# Side-chain choices in a minibinder against a cyanobacterial Tox-PL-2 protein

The target is a Tox-PL-2 domain-containing protein from Cyanophyceae, possibly just one domain of it: MKYLTLKQKQYLAEIANSYANLQCVQCAVAIKNYLQLVGIQGKLITINTQADLDYRNCFLYDDSIGGDAISETGYHEGVMVIIDGIEIVFDNHHPQGVAKVEWLANFQFFGKIHLGQELIVIEENF

The starting design is a 63-residue minibinder: NLQRRRAAVAVALVQKLARIDEVADDPEARRPLVEQLRRYLDEQVGRGYLSERQRSTYLSFVQ

The predicted pose of the binder on its target:
Amino acid sequence: MKYLTLKQKQYLAEIANSYANLQCVQCAVAIKNYLQLVGIQGKLITINTQADLDYRNCFLYDDSIGGDAISETGYHEGVMVIIDGIEIVFDNHHPQGVAKVEWLANFQFFGKIHLGQELIVIEENF
Amino acid sequence: NLQRRRAAVAVALVQKLARIDEVADDPEARRPLVEQLRRYLDEQVGRGYLSERQRSTYLSFVQ
Repeated sequence: MKYLTLKQKQYLAEIANSYANLQCVQCAVAIKNYLQLVGIQGKLITINTQADLDYRNCFLYDDSIGGDAISETGYHEGVMVIIDGIEIVFDNHHPQGVAKVEWLANFQFFGKIHLGQELIVIEENF
Repeated sequence: NLQRRRAAVAVALVQKLARIDEVADDPEARRPLVEQLRRYLDEQVGRGYLSERQRSTYLSFVQ
């Protein structure tokens, strides 16, 4: 199993920094493609608020950022890589990475706040 | 749009840097790749898809 070097982390940050809000899918694909190019395994993590079942869940927020919604469909993606034994996630809002536990905990949406609902989290190895 | 073009440039630059790193111990293979990177950087600054500060940052990875 290959691990990210310091240079490769800097390259990931450059990729992630090039994507704006609401471009999470494009960012995740670009990060995944780079990791596959350099032979580093990881997971694509998708987040779903089930906005198709309750339209009030379509706006997703990230407490670490604040402000505007980071998704308008209740869907978000990030790429997880193990760094120094820790599950670290990269997305368009976290180019330096963030611990997976913290990344998940920071998401907020109507159903979570008001109805006790939880995110659907799906992980795919690559 | 401008944001998409800038993203495509960043992805291309990182891919070029990865190739250079792959041949770090072979100066004959490395030299033309670094020259290609320098030309690409100059072109994208000229097109407005990269700033001079960003160009300097990318060049620092191959020093």

The site is mostly helical: target residues K7, Q10, Y11, E14, I15 and S18 form one stretch, A30, Y34, L37 and V38 another, and Y19, A20 and Q23 lie in a loop between them. The binder meets it with helices 1 and 3. Nothing here is measured; structures and binding effects alike are computed. Each round mutates the current lead, the best design so far.

## Along binder helix 1

Round 1 changes L to F at position 17, and the variant shows reduced predicted binding. The leucine rests against target Y11. Phenylalanine is also hydrophobic, but its rigid ring may fit poorly there. The variant has no reliable pose, so this is only an inference.

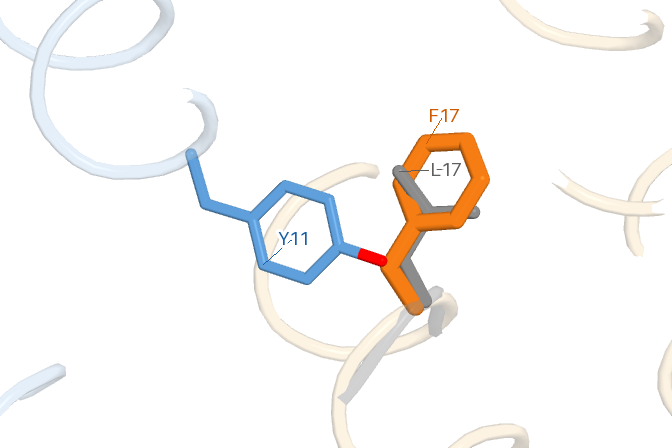
L to F at position 17, overlaid on the earlier pose, with the old side chain gray, the new one orange and target Y11 blue. Throughout, dashed lines are the polar contacts of just the one model drawn; the description keeps to bonds found in a majority of the models.

Round 2 tries D to E at position 21, and the predicted interface is likely worse than the current lead's. The aspartate forms a salt bridge with target K7, and both hydrogen-bonds to and packs against target Y11. Glutamate keeps the charge yet cannot be placed with confidence, which suggests that reach matters too.

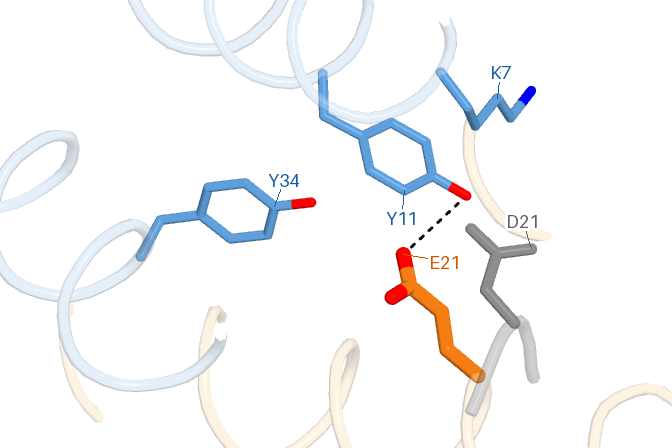
D to E at position 21, with target K7, Y11 and Y34.

In round 3, following R to K at position 6 and V to I at position 11, the binder is expected to bind less tightly. The arginine only grazes target S18, and the valine target I15, Y19 and A30. With such light contacts and no dependable new pose, neither mutation can be singled out.

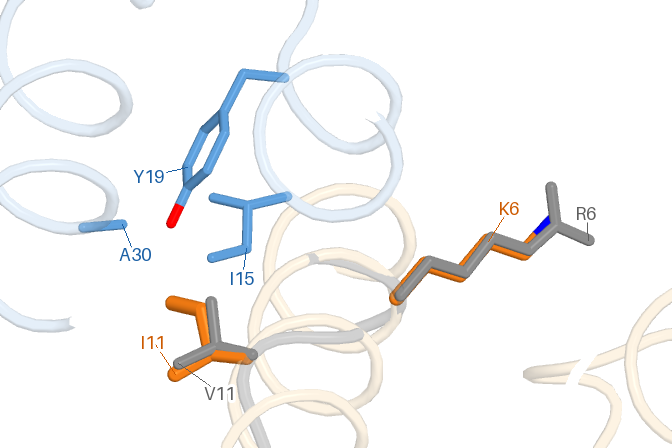
V to I at position 11 and R to K at position 6, overlaid on the earlier pose, with target I15, Y19 and A30.

Round 4's variant, A to Y at position 7, shows weaker computed binding. The alanine sits against target S18 and Y19. A bulky ring may be hard to accommodate where a methyl group lay, though its placement is uncertain.

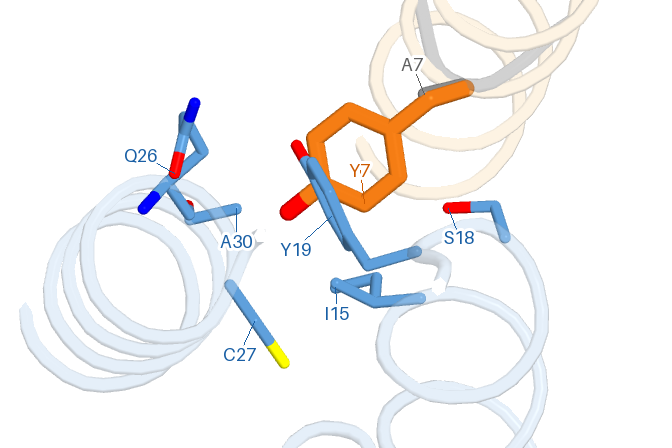
A to Y at position 7, overlaid on the earlier pose, with target residues including I15, S18 and Y19.

Round 5 pairs D to E at position 21 with Y to K at position 58, and the modelled interface is likely worse. The aspartate's links to target K7 and Y11 are at stake, as are the helix 3 tyrosine's hydrogen bond and packing with target E14. Lysine could in principle pair with that glutamate, but no convincing pose emerges. Since the position 21 mutation already loses alone, the lysine's own effect is unknown.

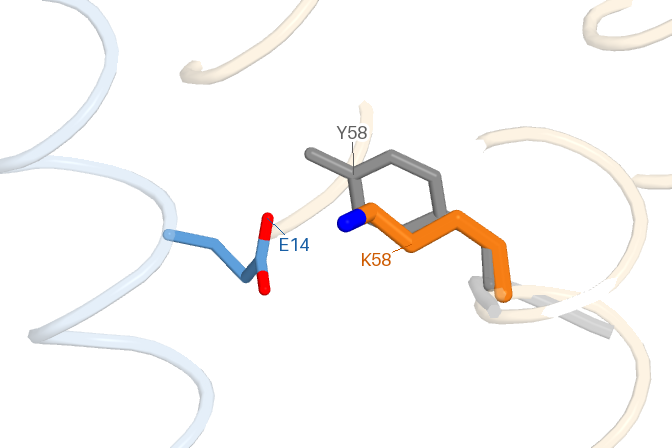
Y to K at position 58, overlaid on the earlier pose, with target E14.

After A to N at position 10 in round 6, the binder is predicted to hold the target less tightly. The alanine just reaches target E14 and S18. Asparagine has no settled placement; its amide may give up water without finding good hydrogen bonds in return.

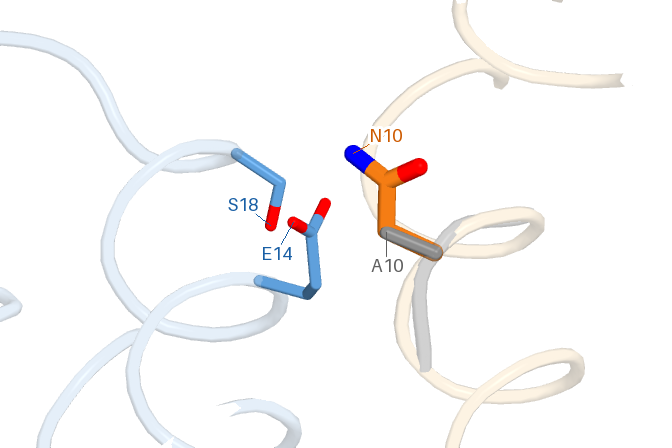
A to N at position 10, overlaid on the earlier pose, with target E14 and S18.

Round 7 changes A to V at position 10 and shows greatly improved predicted binding. Valine packs against target E14 and S18, which alanine only brushes, although binder Q3 stops packing against target A20. Given the asparagine result, the spot seems to reward compact, nonpolar bulk. This variant becomes the current lead.

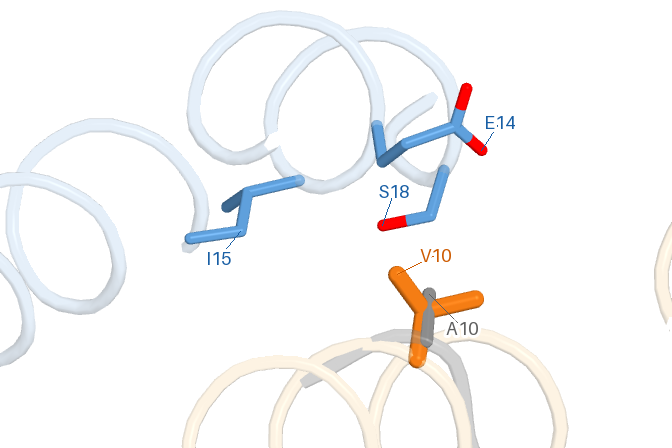
A to V at position 10, with target E14, I15 and S18.

For round 8, A to L at position 18, the predicted interface is likely far worse. The alanine lies at the edge of contact with target Y11, Y34, L37 and V38. That hydrophobic neighbourhood looks inviting, but leucine yields no trustworthy pose, perhaps for lack of room.

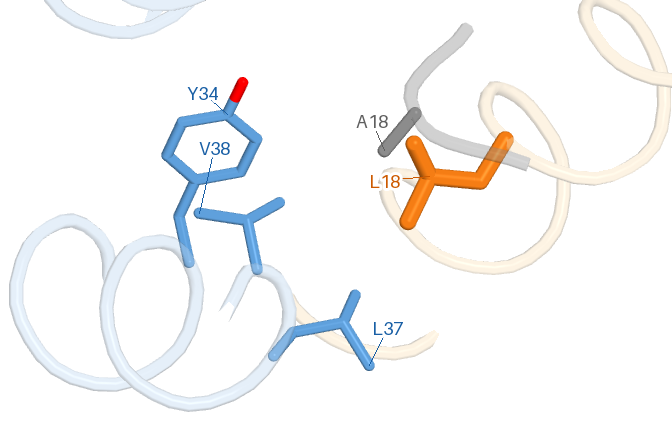
A to L at position 18, with target Y34, L37 and V38.

Following V to I at position 14 in round 9, the binder is expected to bind about as tightly as the current lead. Both side chains nestle against target Y11, I15 and Y34, so the extra carbon appears tolerated without adding anything. Valine stays.

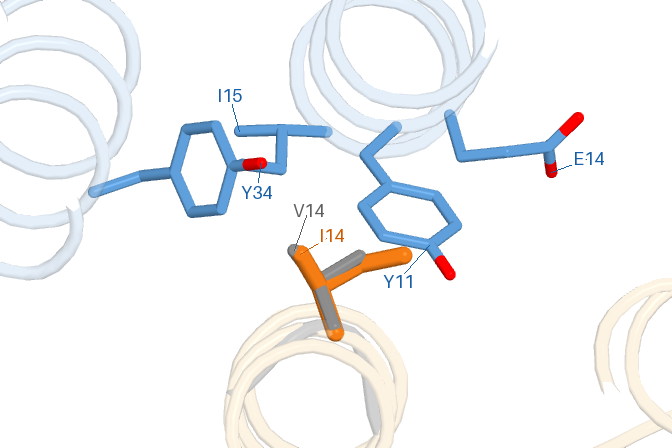
V to I at position 14, with target Y11, E14, I15 and Y34.

Round 10's variant, A to Q at position 7, shows essentially unchanged predicted binding. Glutamine keeps the packing against target S18 and Y19 and adds hydrogen bonds to target Q23 and the S18 backbone. Binder Q3 loses its own bond to that backbone, so gain and loss may cancel. A flexible side chain apparently fits more easily here than tyrosine, but alanine is retained.

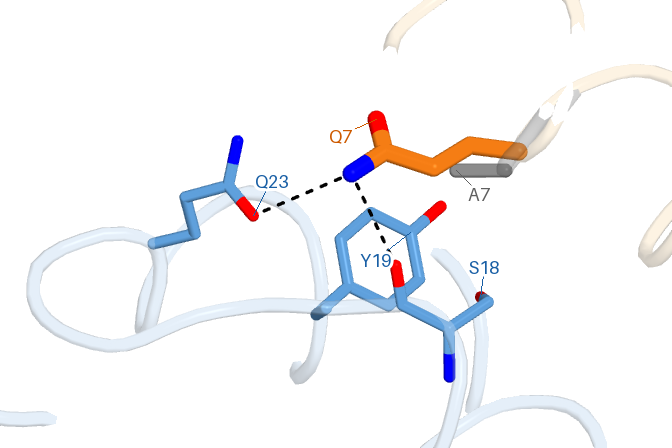
A to Q at position 7, with target S18, Y19 and Q23.

Round 11 tries A to G at position 18, and the computed interface is likely far worse. Glycine removes the methyl group near target Y34, L37 and V38 and tends to loosen helices. The pose is uncertain, but with leucine also losing, the position seems to need something small that still favors a helix.

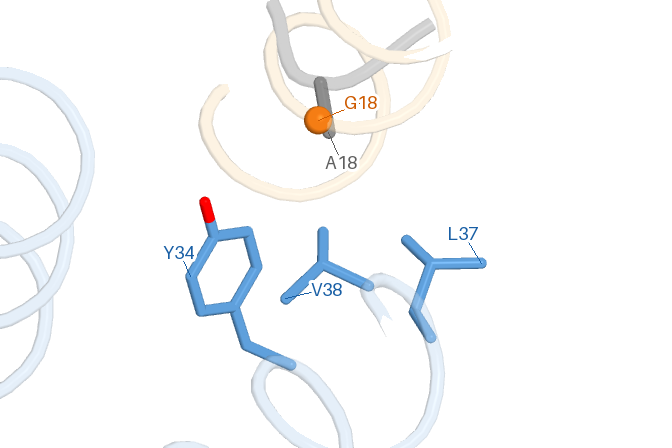
A to G at position 18, with target Y34, L37 and V38.

## Around target K7, Y11 and E14

In round 12, after F to L at position 61, the binder is predicted to bind far less tightly. This helix 3 phenylalanine lies against target Q10 and Y11, while its backbone hydrogen-bonds to target K7. Leucine gives no reliable pose, and may be a poor substitute for the ring's broad, flat surface.

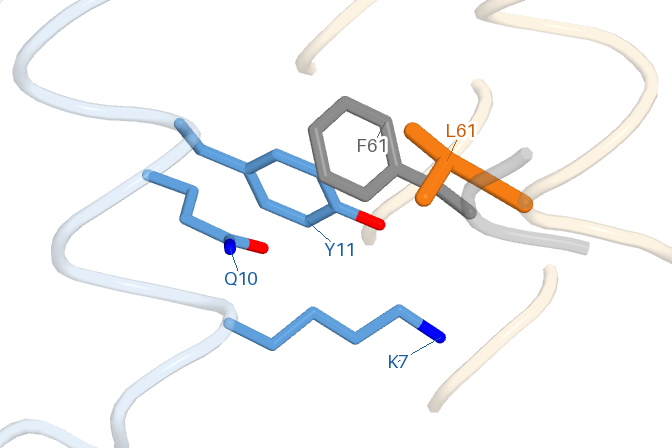
F to L at position 61, with target K7, Q10 and Y11.

Round 13 combines V to I at position 11 with F to L at position 61, and shows sharply reduced predicted binding. The valine only skims target Y19 and A30, and the new contacts are unresolved. Losing the ring beside target Q10 and Y11 could account for the drop, as in round 12; isoleucine does not rescue it.

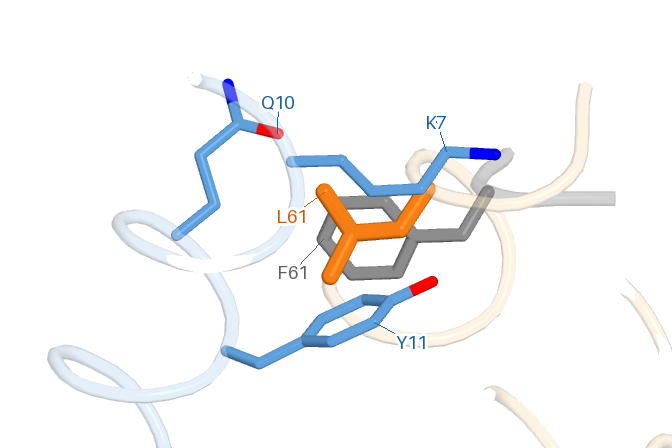
F to L at position 61, beside target K7, Q10 and Y11.

With D to F at position 21 in round 14, the modelled interface is likely much worse. No dependable pose results, and a phenylalanine side chain can supply neither the salt bridge to target K7 nor the hydrogen bond to target Y11.

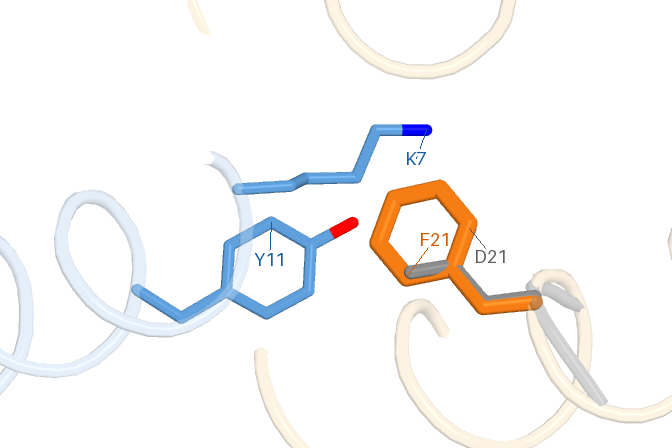
D to F at position 21, overlaid on the earlier pose, with target K7 and Y11.

Following K to L at position 16 and E to A at position 22 in round 15, the binder is expected to bind more tightly. Neither position touches the target consistently, before or after, so contacts do not explain the gain. Leucine and alanine are good helix formers and might steady helix 1, but their effects cannot be separated. Both enter the current lead.

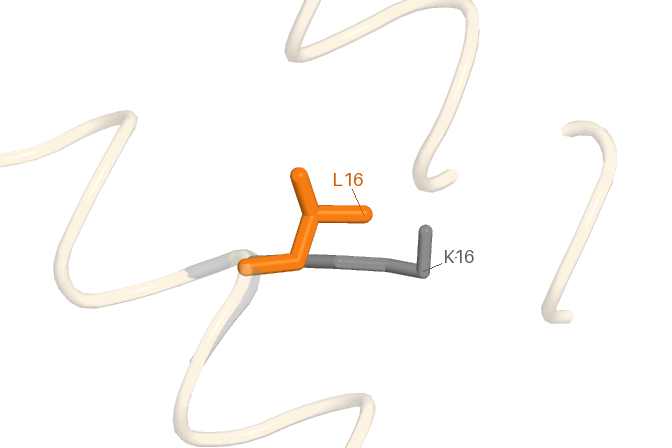
K to L at position 16, with no target residue near enough to draw.

Round 16's variant, Y to F at position 58, shows improved predicted binding. Removing the hydroxyl ends the hydrogen bond to target E14, while the ring still packs against that residue. The bond may not have repaid the cost of stripping water from its polar partners. Phenylalanine is carried forward.

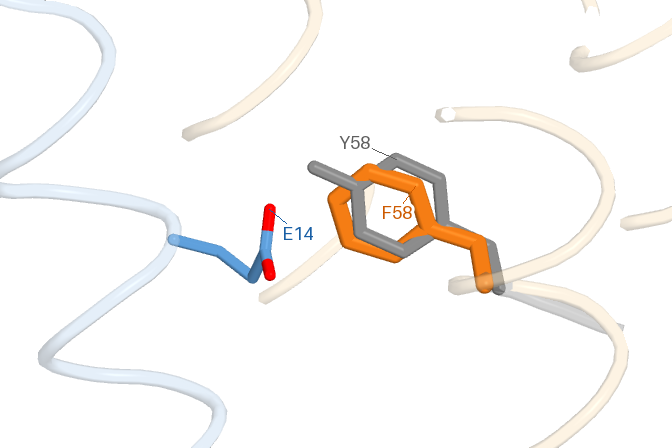
Y to F at position 58, with target E14.

For round 17, D to I at position 21, the predicted interface is likely far worse. Isoleucine cannot reproduce the aspartate's polar links to target K7 and Y11, and its placement is unclear. Together with glutamate and phenylalanine, it suggests that this position needs both negative charge and a short side chain.

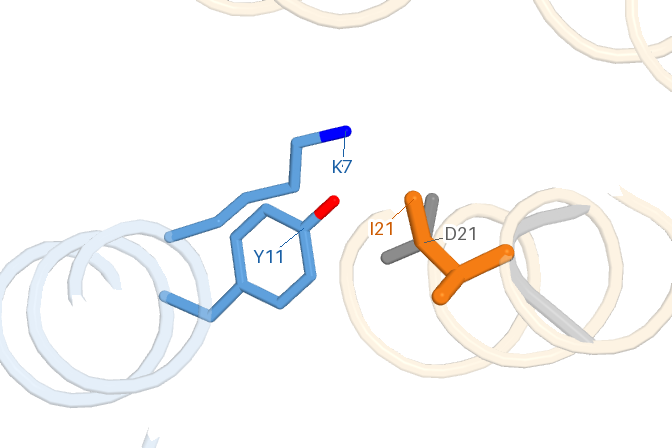
D to I at position 21, overlaid on the earlier pose, with target K7 and Y11.

After T to N at position 57 and F to L at position 61 in round 18, the binder is predicted to bind far less tightly. Asparagine hydrogen-bonds to and packs against target E14, which threonine hardly reaches. Leucine retains the contacts with target K7, Q10 and Y11 and adds E14.

The pose also shifts. Binder V10, V14 and A18 gain packing against target Y19, N33 and Y34, respectively. Binder Q3 loses its hydrogen bonds to target Q23 and the S18 backbone, and binder A7 stops packing against target S18. New contacts evidently need not mean a better fit. The leucine is the likelier cause, since it loses heavily alone.

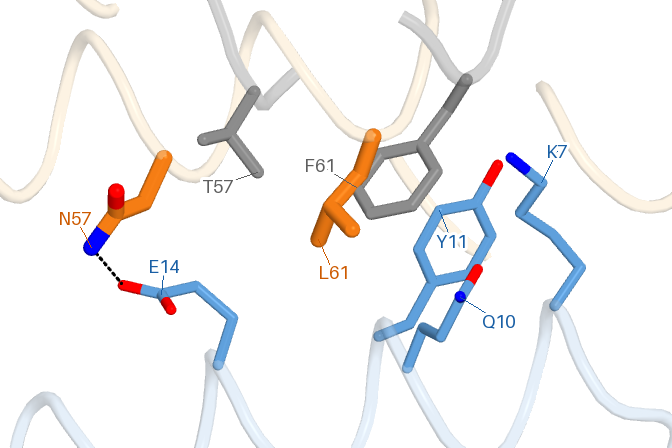
F to L at position 61 and T to N at position 57, with target K7, Q10, Y11 and E14.

## The whole interface

The best design carries A to V at position 10, K to L at position 16, E to A at position 22 and Y to F at position 58. It ranks far above the start in predicted binding, and its interface is modelled with confidence.

Its sequence is: NLQRRRAAVVVALVQLLARIDAVADDPEARRPLVEQLRRYLDEQVGRGYLSERQRSTFLSFVQ

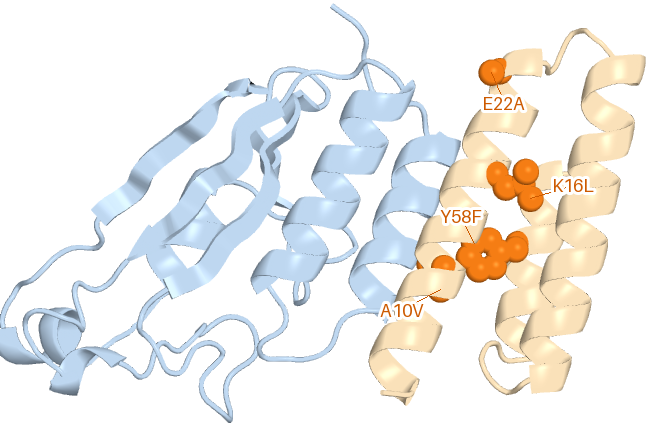
The final complex, with the target pale blue, the binder pale orange and side chains that differ from the start as orange spheres.

The predictions favor compact, nonpolar side chains along binder helix 1: valine at position 10 against target E14 and S18, valine or isoleucine at 14 against target Y11, I15 and Y34, and leucine at 17 against target Y11. Binder position 18 does best as alanine, which joins binder Q15 against target L37 in the final model.

Polar contacts flank that strip. Binder D21 links to target K7 and Y11, while binder Q3 bonds to target Q23 and the S18 backbone; nearby, binder position 7 accepts alanine or glutamine. On helix 3, the predictions favor phenylalanine at 58 against target E14 and at 61 against target Q10 and Y11. Away from the contacts, they favor binder L16 and A22, tested only as a pair.

On the same computed evidence, the binder mutations to avoid are tyrosine at 7, asparagine at 10, phenylalanine at 17, leucine or glycine at 18, a longer or nonpolar side chain at 21, and leucine in place of the ring at 61.